Designing a minibinder against a Bet v1-like protein

The target is a Bet v1-like protein from Marinobacter, possibly a single domain of it, and the binder is a 67-residue minibinder. Every structure and outcome here is a computed prediction, unverified by experiment.

Target: MKLSNPRFKEASFVRTTFVATPEHKTTIKDLESPEYWSHVAAQLKPFDKIEVIPEDGSFYAELLVIDVKRAAATVSVLCHHKLCSDKAPEADAEYVMEFSGGHTKWRVKRVSDNEVLKDGMTKDEAQKYLSSHEKAMAA

Starting binder: SMELARLIRMYRENLRDIYKARDQVLARGAKSPADQKMLARLEKGIAEHERELDQMEAAWKAEGGPS

Computed backbone of the complex, before any changes:
């Protein structure tokens, strides 16, 4: 019995998946610039994957490396999902929405005592609830 | 046999991503010279991955792995 050729592969042969954490205010368009990747291009191979979560958490993206040069990499955007609105949690906000994971995805709580006002919402439902509550309080 | 099954799944996932990237280039019409170069690279990558996957699937079948 002899080892068949398909059973013998380099550990890195399939592909490497990287995580990138771009600086705040980085956009998806910045990531599509081949020169953006200049400092890491030596580590990349065609068809590697890059998972992107910027420092400000503004979006999630997945990129496929298409071509690599000495100081550049061409990528394709597989998906791009905005994660946060331009509203960052405010230090002085009385009520915030947050993602809790699991079966309860989004909730709204009061910051002063951490009381959960409503949970079990989608992002859109939580935004609507928070907006309605803030509007009522302002009136 | 579990290693080979895992490699097959990983190649299928990679290939799915490469197909997605190709379809996106085609959806925007593949008009520019840059898009045409990207498409050529993607199609070459597809052919390479399909060839390797065919070999692994044939070896899996020869070992009596489930289809």
């Amino acid at each position: 019995m002899k080892l068949s050729n398909p059973r013998f592969k380099e550990a890195s042969f399939v592909r490497t998946t990287f995580v990138a954490t771009p600086e705040h205010k980085t956009t998806i368009k910045d990531l599509e610039s081949p020169e953006y990747w200049s400092h890491v291009a030596a580590q990349l191979k065609p068809f590697d994957k890059i998972e992107v979560i910027p420092e400000d958490g503004s979006f999630y993206a997945e990129l496929l490396v298409i071509d690599v040069k000495r100081a550049a990499a061409t990528v394709s955007v597989l998906c791009h999902h905005k994660l946060c609105s331009d509203k960052a949690p405010e230090a002085d906000a009385e009520y915030v929405m947050e993602f809790s994971g699991g079966h309860t995805k989004w909730r709204v709580k009061r910051v002063s005592d951490n009381e959960v006002l409503k949970d079990g919402m989608t992002k859109d439902e939580a935004q609507k609830y928070l907006s309605s509550h803030e509007k009522a309080m302002a009136a | 046999s579990m290693e080979l099954a895992r490699l097959i799944r990983m190649y299928r996932e990679n290939l799915r991503d490469i197909y997605k990237a190709r379809d996106q280039v085609l959806a925007r019409g593949a008009k520019s010279p840059a898009d045409q170069k990207m498409l050529a690279r993607l199609e070459k990558g597809i052919a390479e991955h399909e060839r390797e996957l065919d070999q692994m699937e044939a070896a899996w079948k020869a070992e009596g792995g489930p289809s």

The target's site combines a largely hydrophobic strand surface (F47, L64, I66, L78), the charged K49, D67 and K69, a loop carrying K9, V14 and R15, and the helical P6 and R7. The binder lays two helices across it. Each mutant is made from, and compared with, the best design so far, called the working design.

The E13M/Q24G/R41H/Q55I mutant is predicted to bind less strongly. Glycine cannot make Q24's hydrogen bonds to the target's S76 and the backbone of V77 and L78. H41 reaches target D67 but gives up arginine's contacts with P46 and F47. These losses may matter more than positions 13 and 55, which only grazed the target.

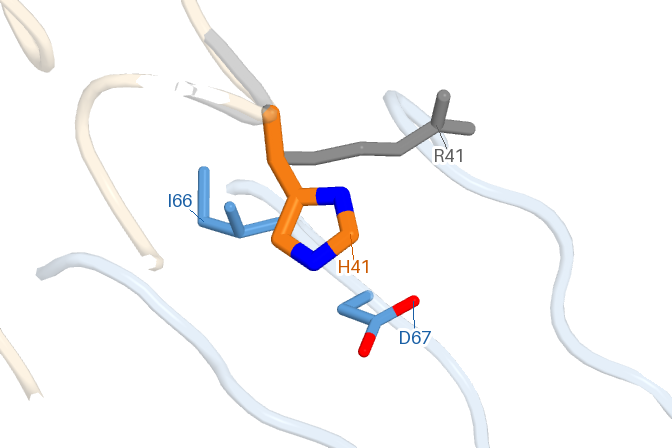
R41H by target I66 and D67, with the old binder laid onto the new pose (old side chain gray, new orange, target blue). The close-ups each come from a single predicted structure, whose polar contacts are dashed; the text counts only contacts that most of the models share.

Next is E13Q/N14R/R41E/E52F, and predicted binding worsens greatly. The binder shifts, and R14 pairs with target D48 in place of asparagine's hydrogen bond to R15. E41 keeps only its packing on target I66, and F52 forfeits a salt bridge to target K9. The new charge pair apparently cannot compensate.

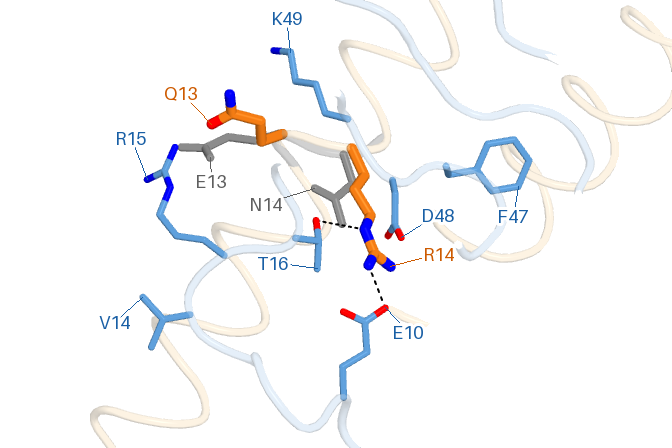
N14R and E13Q near target R15, D48 and K49.

Mutant N14D/A21M shows a large loss in predicted affinity. The model cannot place it reliably, so explanations are tentative. N14 was hydrogen-bonded to target R15, and the small A21 lay just against target L64, S76 and L78, where methionine may not fit.

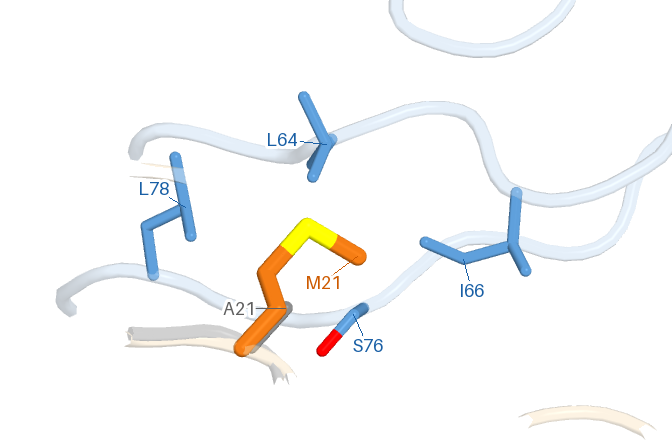
A21M near target L64, S76 and L78, laid onto the earlier pose.

Put simply, M10Q/I18M is predicted to make the binder stick more tightly. Q10 keeps the packing on target V14, while the longer, flexible M18 touches L64 as well as F47. The pose shifts, bringing binder R41 against D67 and easing H49 off F47. Fuller hydrophobic coverage may explain the gain, though neither substitution is tested alone. This becomes the working design.

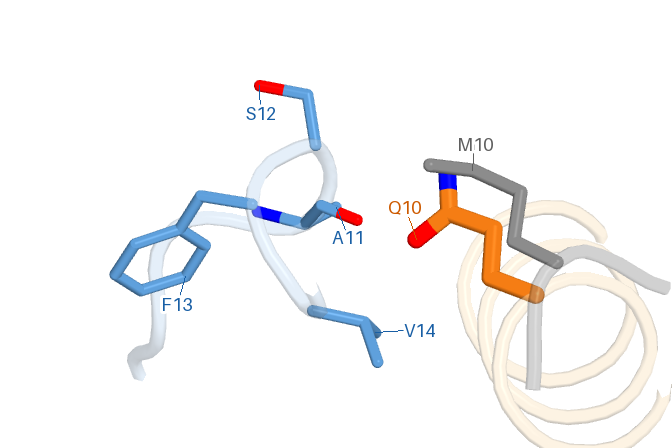
M10Q beside target F13 and V14.

After K31E, the binder is expected to bind much as before. Neither side chain at this binder loop position holds a contact with the target, and K31 stays.

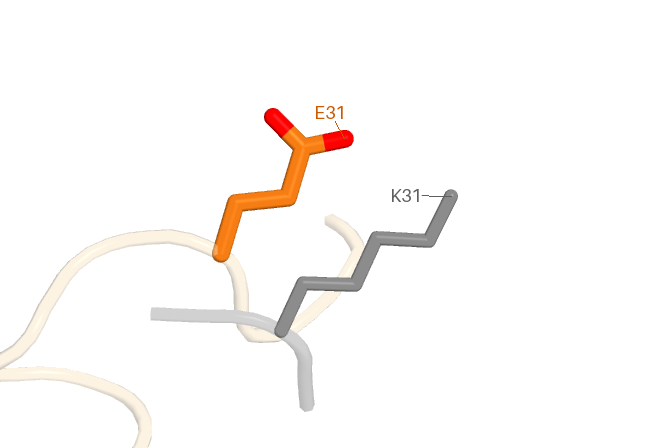
K31E, with no target residue close enough to draw.

The binder bearing M18V/M38T is expected to stick less well than the working design. The shorter V18 retains target F47 but loses L64, and T38 offers target I66 a smaller, more polar partner. Binder H49 and E52 regain contacts with F47 and K9, apparently too little to offset the thinner packing.

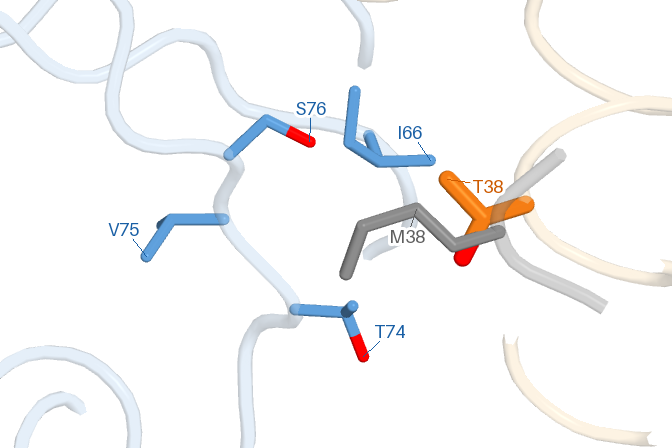
M38T near target I66 and S76.

The D17T/M18E mutant is predicted to bind far less strongly, and no dependable pose emerges. Threonine cannot form D17's salt bridges with the target's R15 and K49, and glutamate would put a charge against hydrophobic F47 and L64. Either could be costly.

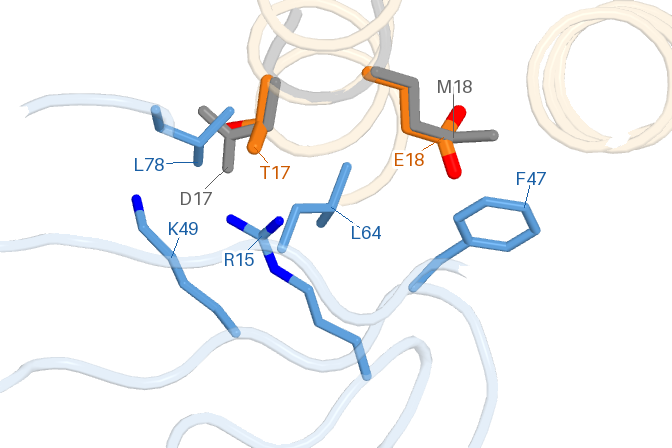
D17T and M18E near target R15, F47, K49 and L64, laid onto the earlier pose.

With H49K, predicted binding improves. Histidine only brushed target F47, whereas lysine packs against the ring, plausibly through its long hydrocarbon stem. Binder N14 also gains a hydrogen bond to the F47 backbone. This substitution earns the credit alone and joins the working design.

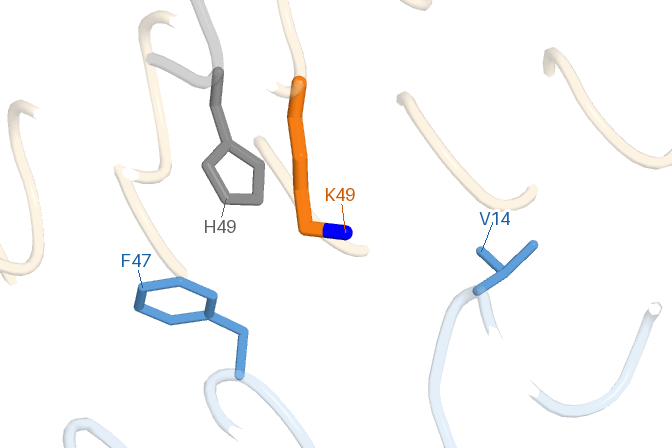
H49K beside target V14 and F47.

Mutant K37R shows essentially no change in predicted affinity. One positive side chain replaces another on the second helix, neither engages the target, and K37 stays.

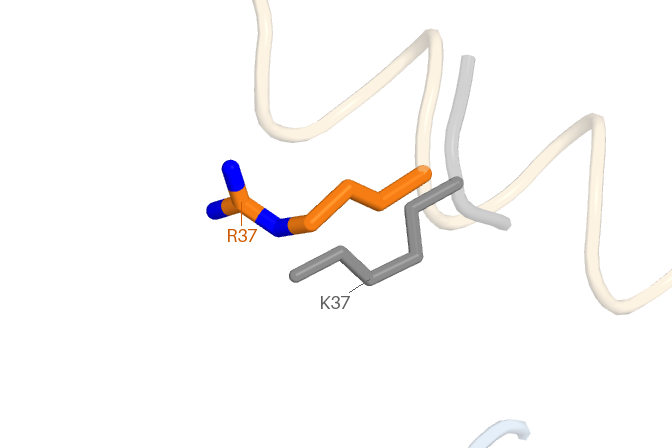
K37R, with no target residue close enough to draw.

K31E, now on the design carrying H49K, is predicted to leave the binder sticking about as before. The loop residue again makes no lasting contact. Binder K37 comes near the like-charged target K69 without evident cost, and the working design is unchanged.

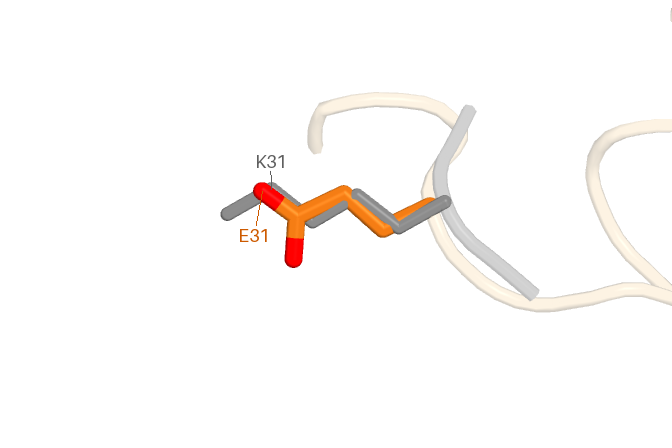
K31E in this background, with no target residue close enough to draw.

After D54A, the binder is expected to bind about as tightly. Alanine suits a helix, but neither it nor aspartate engages the target here, and D54 stays.

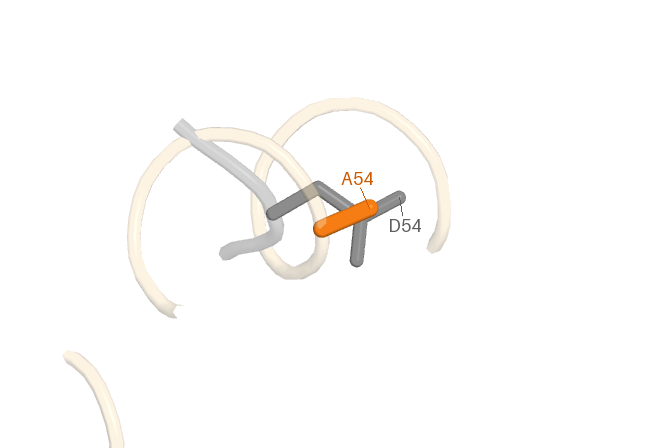
D54A, with no target residue close enough to draw.

The binder bearing K20R/Q24Y/M38L/A59E is expected to stick far less well. R20 finds a salt bridge with target E62, but sits near the positive target K49 and loses lysine's hydrogen bond to the L78 backbone. Y24 loses the bonds to V77 and L78, and E59 a backbone bond to target R7, while L38 still packs on I66. The lost hydrogen bonds are a plausible cause.

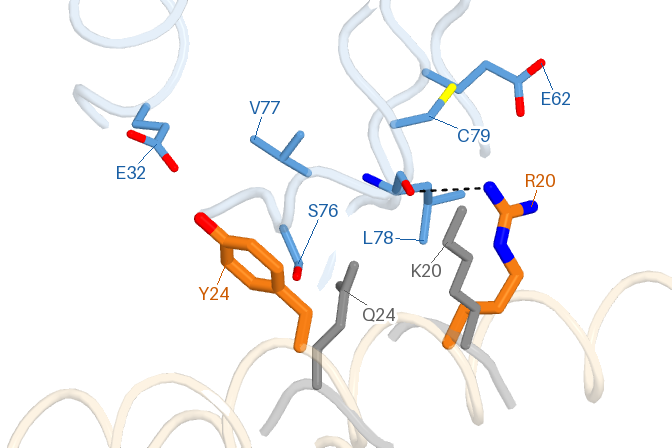
K20R and Q24Y near target E62, V77 and L78.

The K37R/D54A/M56Y/A59L mutant is predicted to bind more strongly. Y56 takes over methionine's packing on target P6, and aromatic rings often sit well against proline. L59 packs on target R7, replacing a backbone hydrogen bond, while binder K49 moves from F47 to hydrogen-bond with the V14 backbone. Since K37R and D54A were each neutral alone, the gain likely comes from position 56, 59 or both. All four enter the working design.

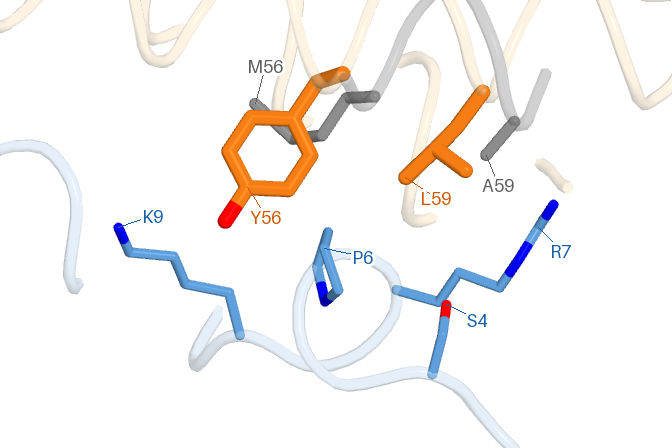
M56Y and A59L beside target P6 and R7.

For Q10E/N14D/R16E/D17E, predicted binding worsens sharply, and the pose is uncertain. Added negative charge might seem to suit the target's R15 and K49. However, D14 lacks the amide that can donate a hydrogen bond to the F47 backbone, and the longer E17 may misplace the salt bridges. Q10 had packed on target V14, while R16 held no contact.

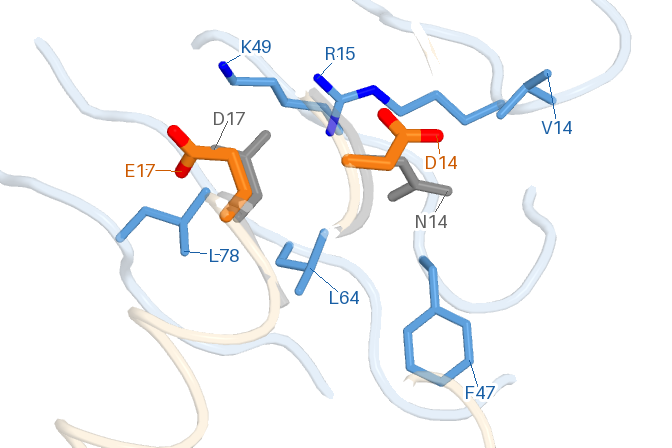
N14D and D17E near target R15, F47 and K49, laid onto the earlier pose.

Mutant Y11M/E63W shows a loss in predicted affinity. M11 still packs on target V14 but lacks tyrosine's hydrogen bond to K9. W63 loses the salt bridge and packing with target R7, and binder L59 lets go of R7 too. This end of the site seems to need polar partners as well as bulk.

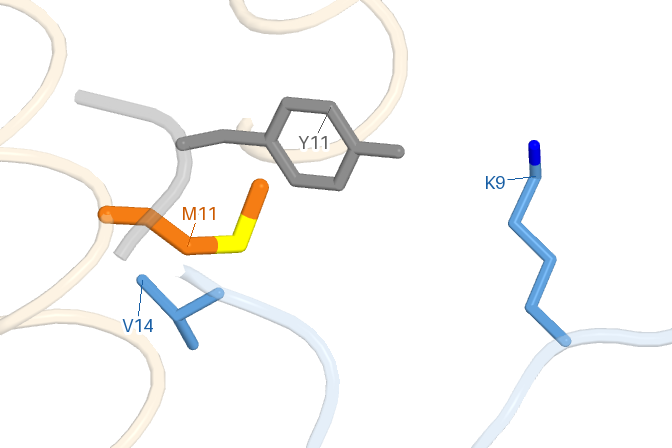
Y11M beside target K9 and V14.

L7I/L42F is predicted to make the binder stick less tightly. I7 packs on target F13 instead of K9, and F42 adds F47 to leucine's contact with I66. Meanwhile, binder Y11 and Q24 lose hydrogen bonds to K9 and the L78 backbone, suggesting that the new shapes disturb the fit elsewhere.

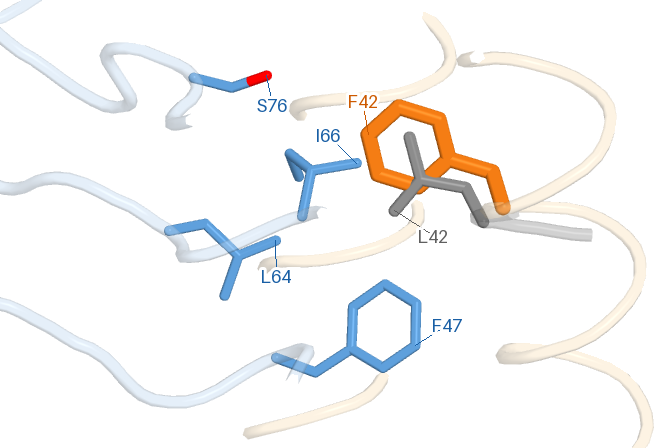
L42F near target F47, L64 and I66.

After E13K/Y56L, the binder is predicted to bind far more loosely, with no trustworthy pose. K13 would bring a positive charge near target R15, which glutamate only grazed, and L56 replaces the ring that rested on target P6. The two effects cannot be separated.

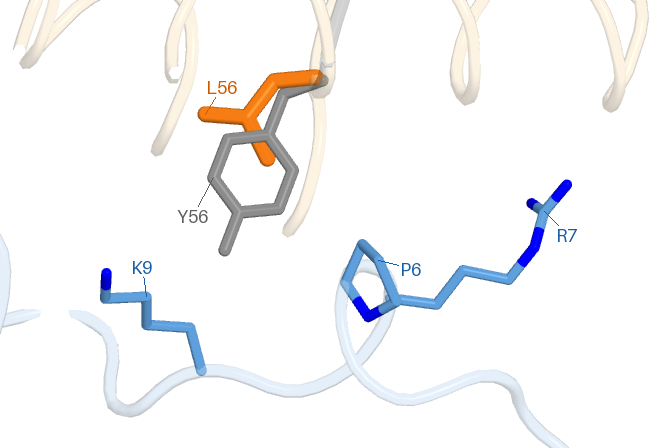
Y56L near target P6, R7 and K9, laid onto the earlier pose.

The binder bearing R41L is expected to stick far less well, and the model cannot settle its position. Arginine packed on target I66 and D67 and formed a salt bridge with D67, despite the nearby positive K69. Leucine has neither the reach nor the charge, and the histidine and glutamate seen earlier in poorer mutants fit the same reading.

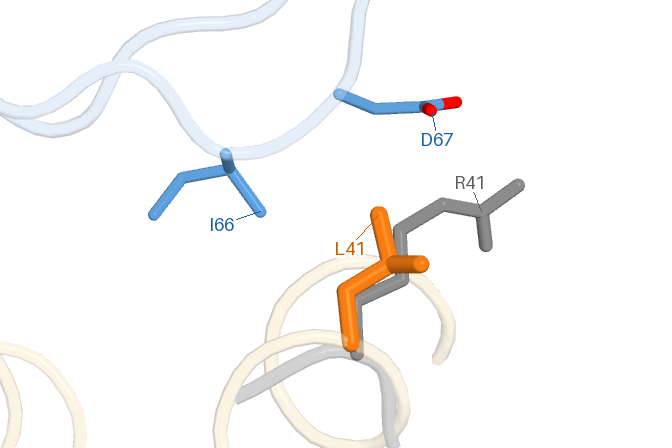
R41L near target I66 and D67, laid onto the earlier pose.

The N14D/Q24E mutant is predicted to bind far less strongly, again without a reliable pose. Both amides become acids, which cannot donate hydrogen bonds to the target backbone at F47, V77 and L78. Every mutant containing N14D fares badly, although it never appears alone.

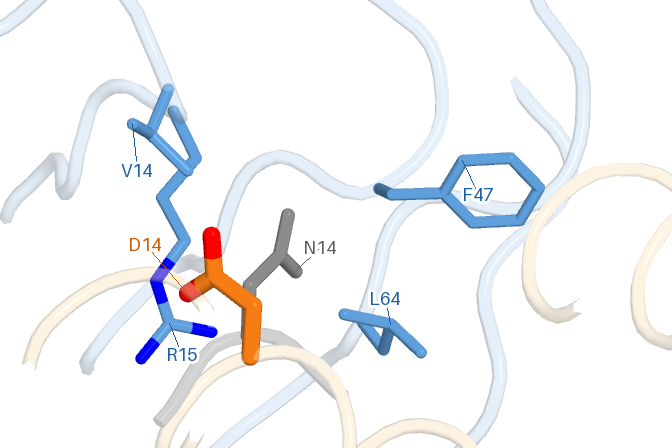
N14D near target R15 and F47, laid onto the earlier pose.

The best design overall carries M10Q/I18M/K37R/H49K/D54A/M56Y/A59L. It has a confidently modelled interface and is predicted to bind far better than the starting binder.

Final binder: SMELARLIRQYRENLRDMYKARDQVLARGAKSPADQRMLARLEKGIAEKERELAQYEALWKAEGGPS

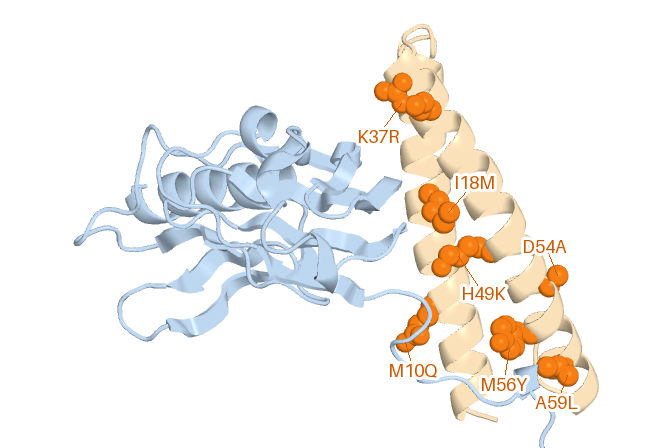
The final complex, with target pale blue, binder pale orange and side chains that differ from the start as orange spheres.

The predictions favor a binder that covers this target's hydrophobic strands and anchors itself with polar groups around them. On the first helix, that means a long nonpolar M18 on target F47 and L64, an acidic D17 between target R15 and K49, and hydrogen-bond donors at N14, K20 and Q24 for the target's backbone. Binder Y11 supplies both packing on V14 and a hydrogen bond to K9.

On the second helix, the predictions favor M38 and L42 against target I66, arginine at 41 for D67, and lysine over histidine at 49. The target's P6 and R7 are well served by an aromatic Y56, a nonpolar L59 and an acidic E63. Binder positions 31, 37 and 54 tolerate the substitutions tried. Avoid replacing R41 and, on the less certain evidence of combined substitutions, avoid acids at 14, 18 and 24, a shorter side chain at 18, and bulk that comes at the expense of hydrogen bonds or salt bridges.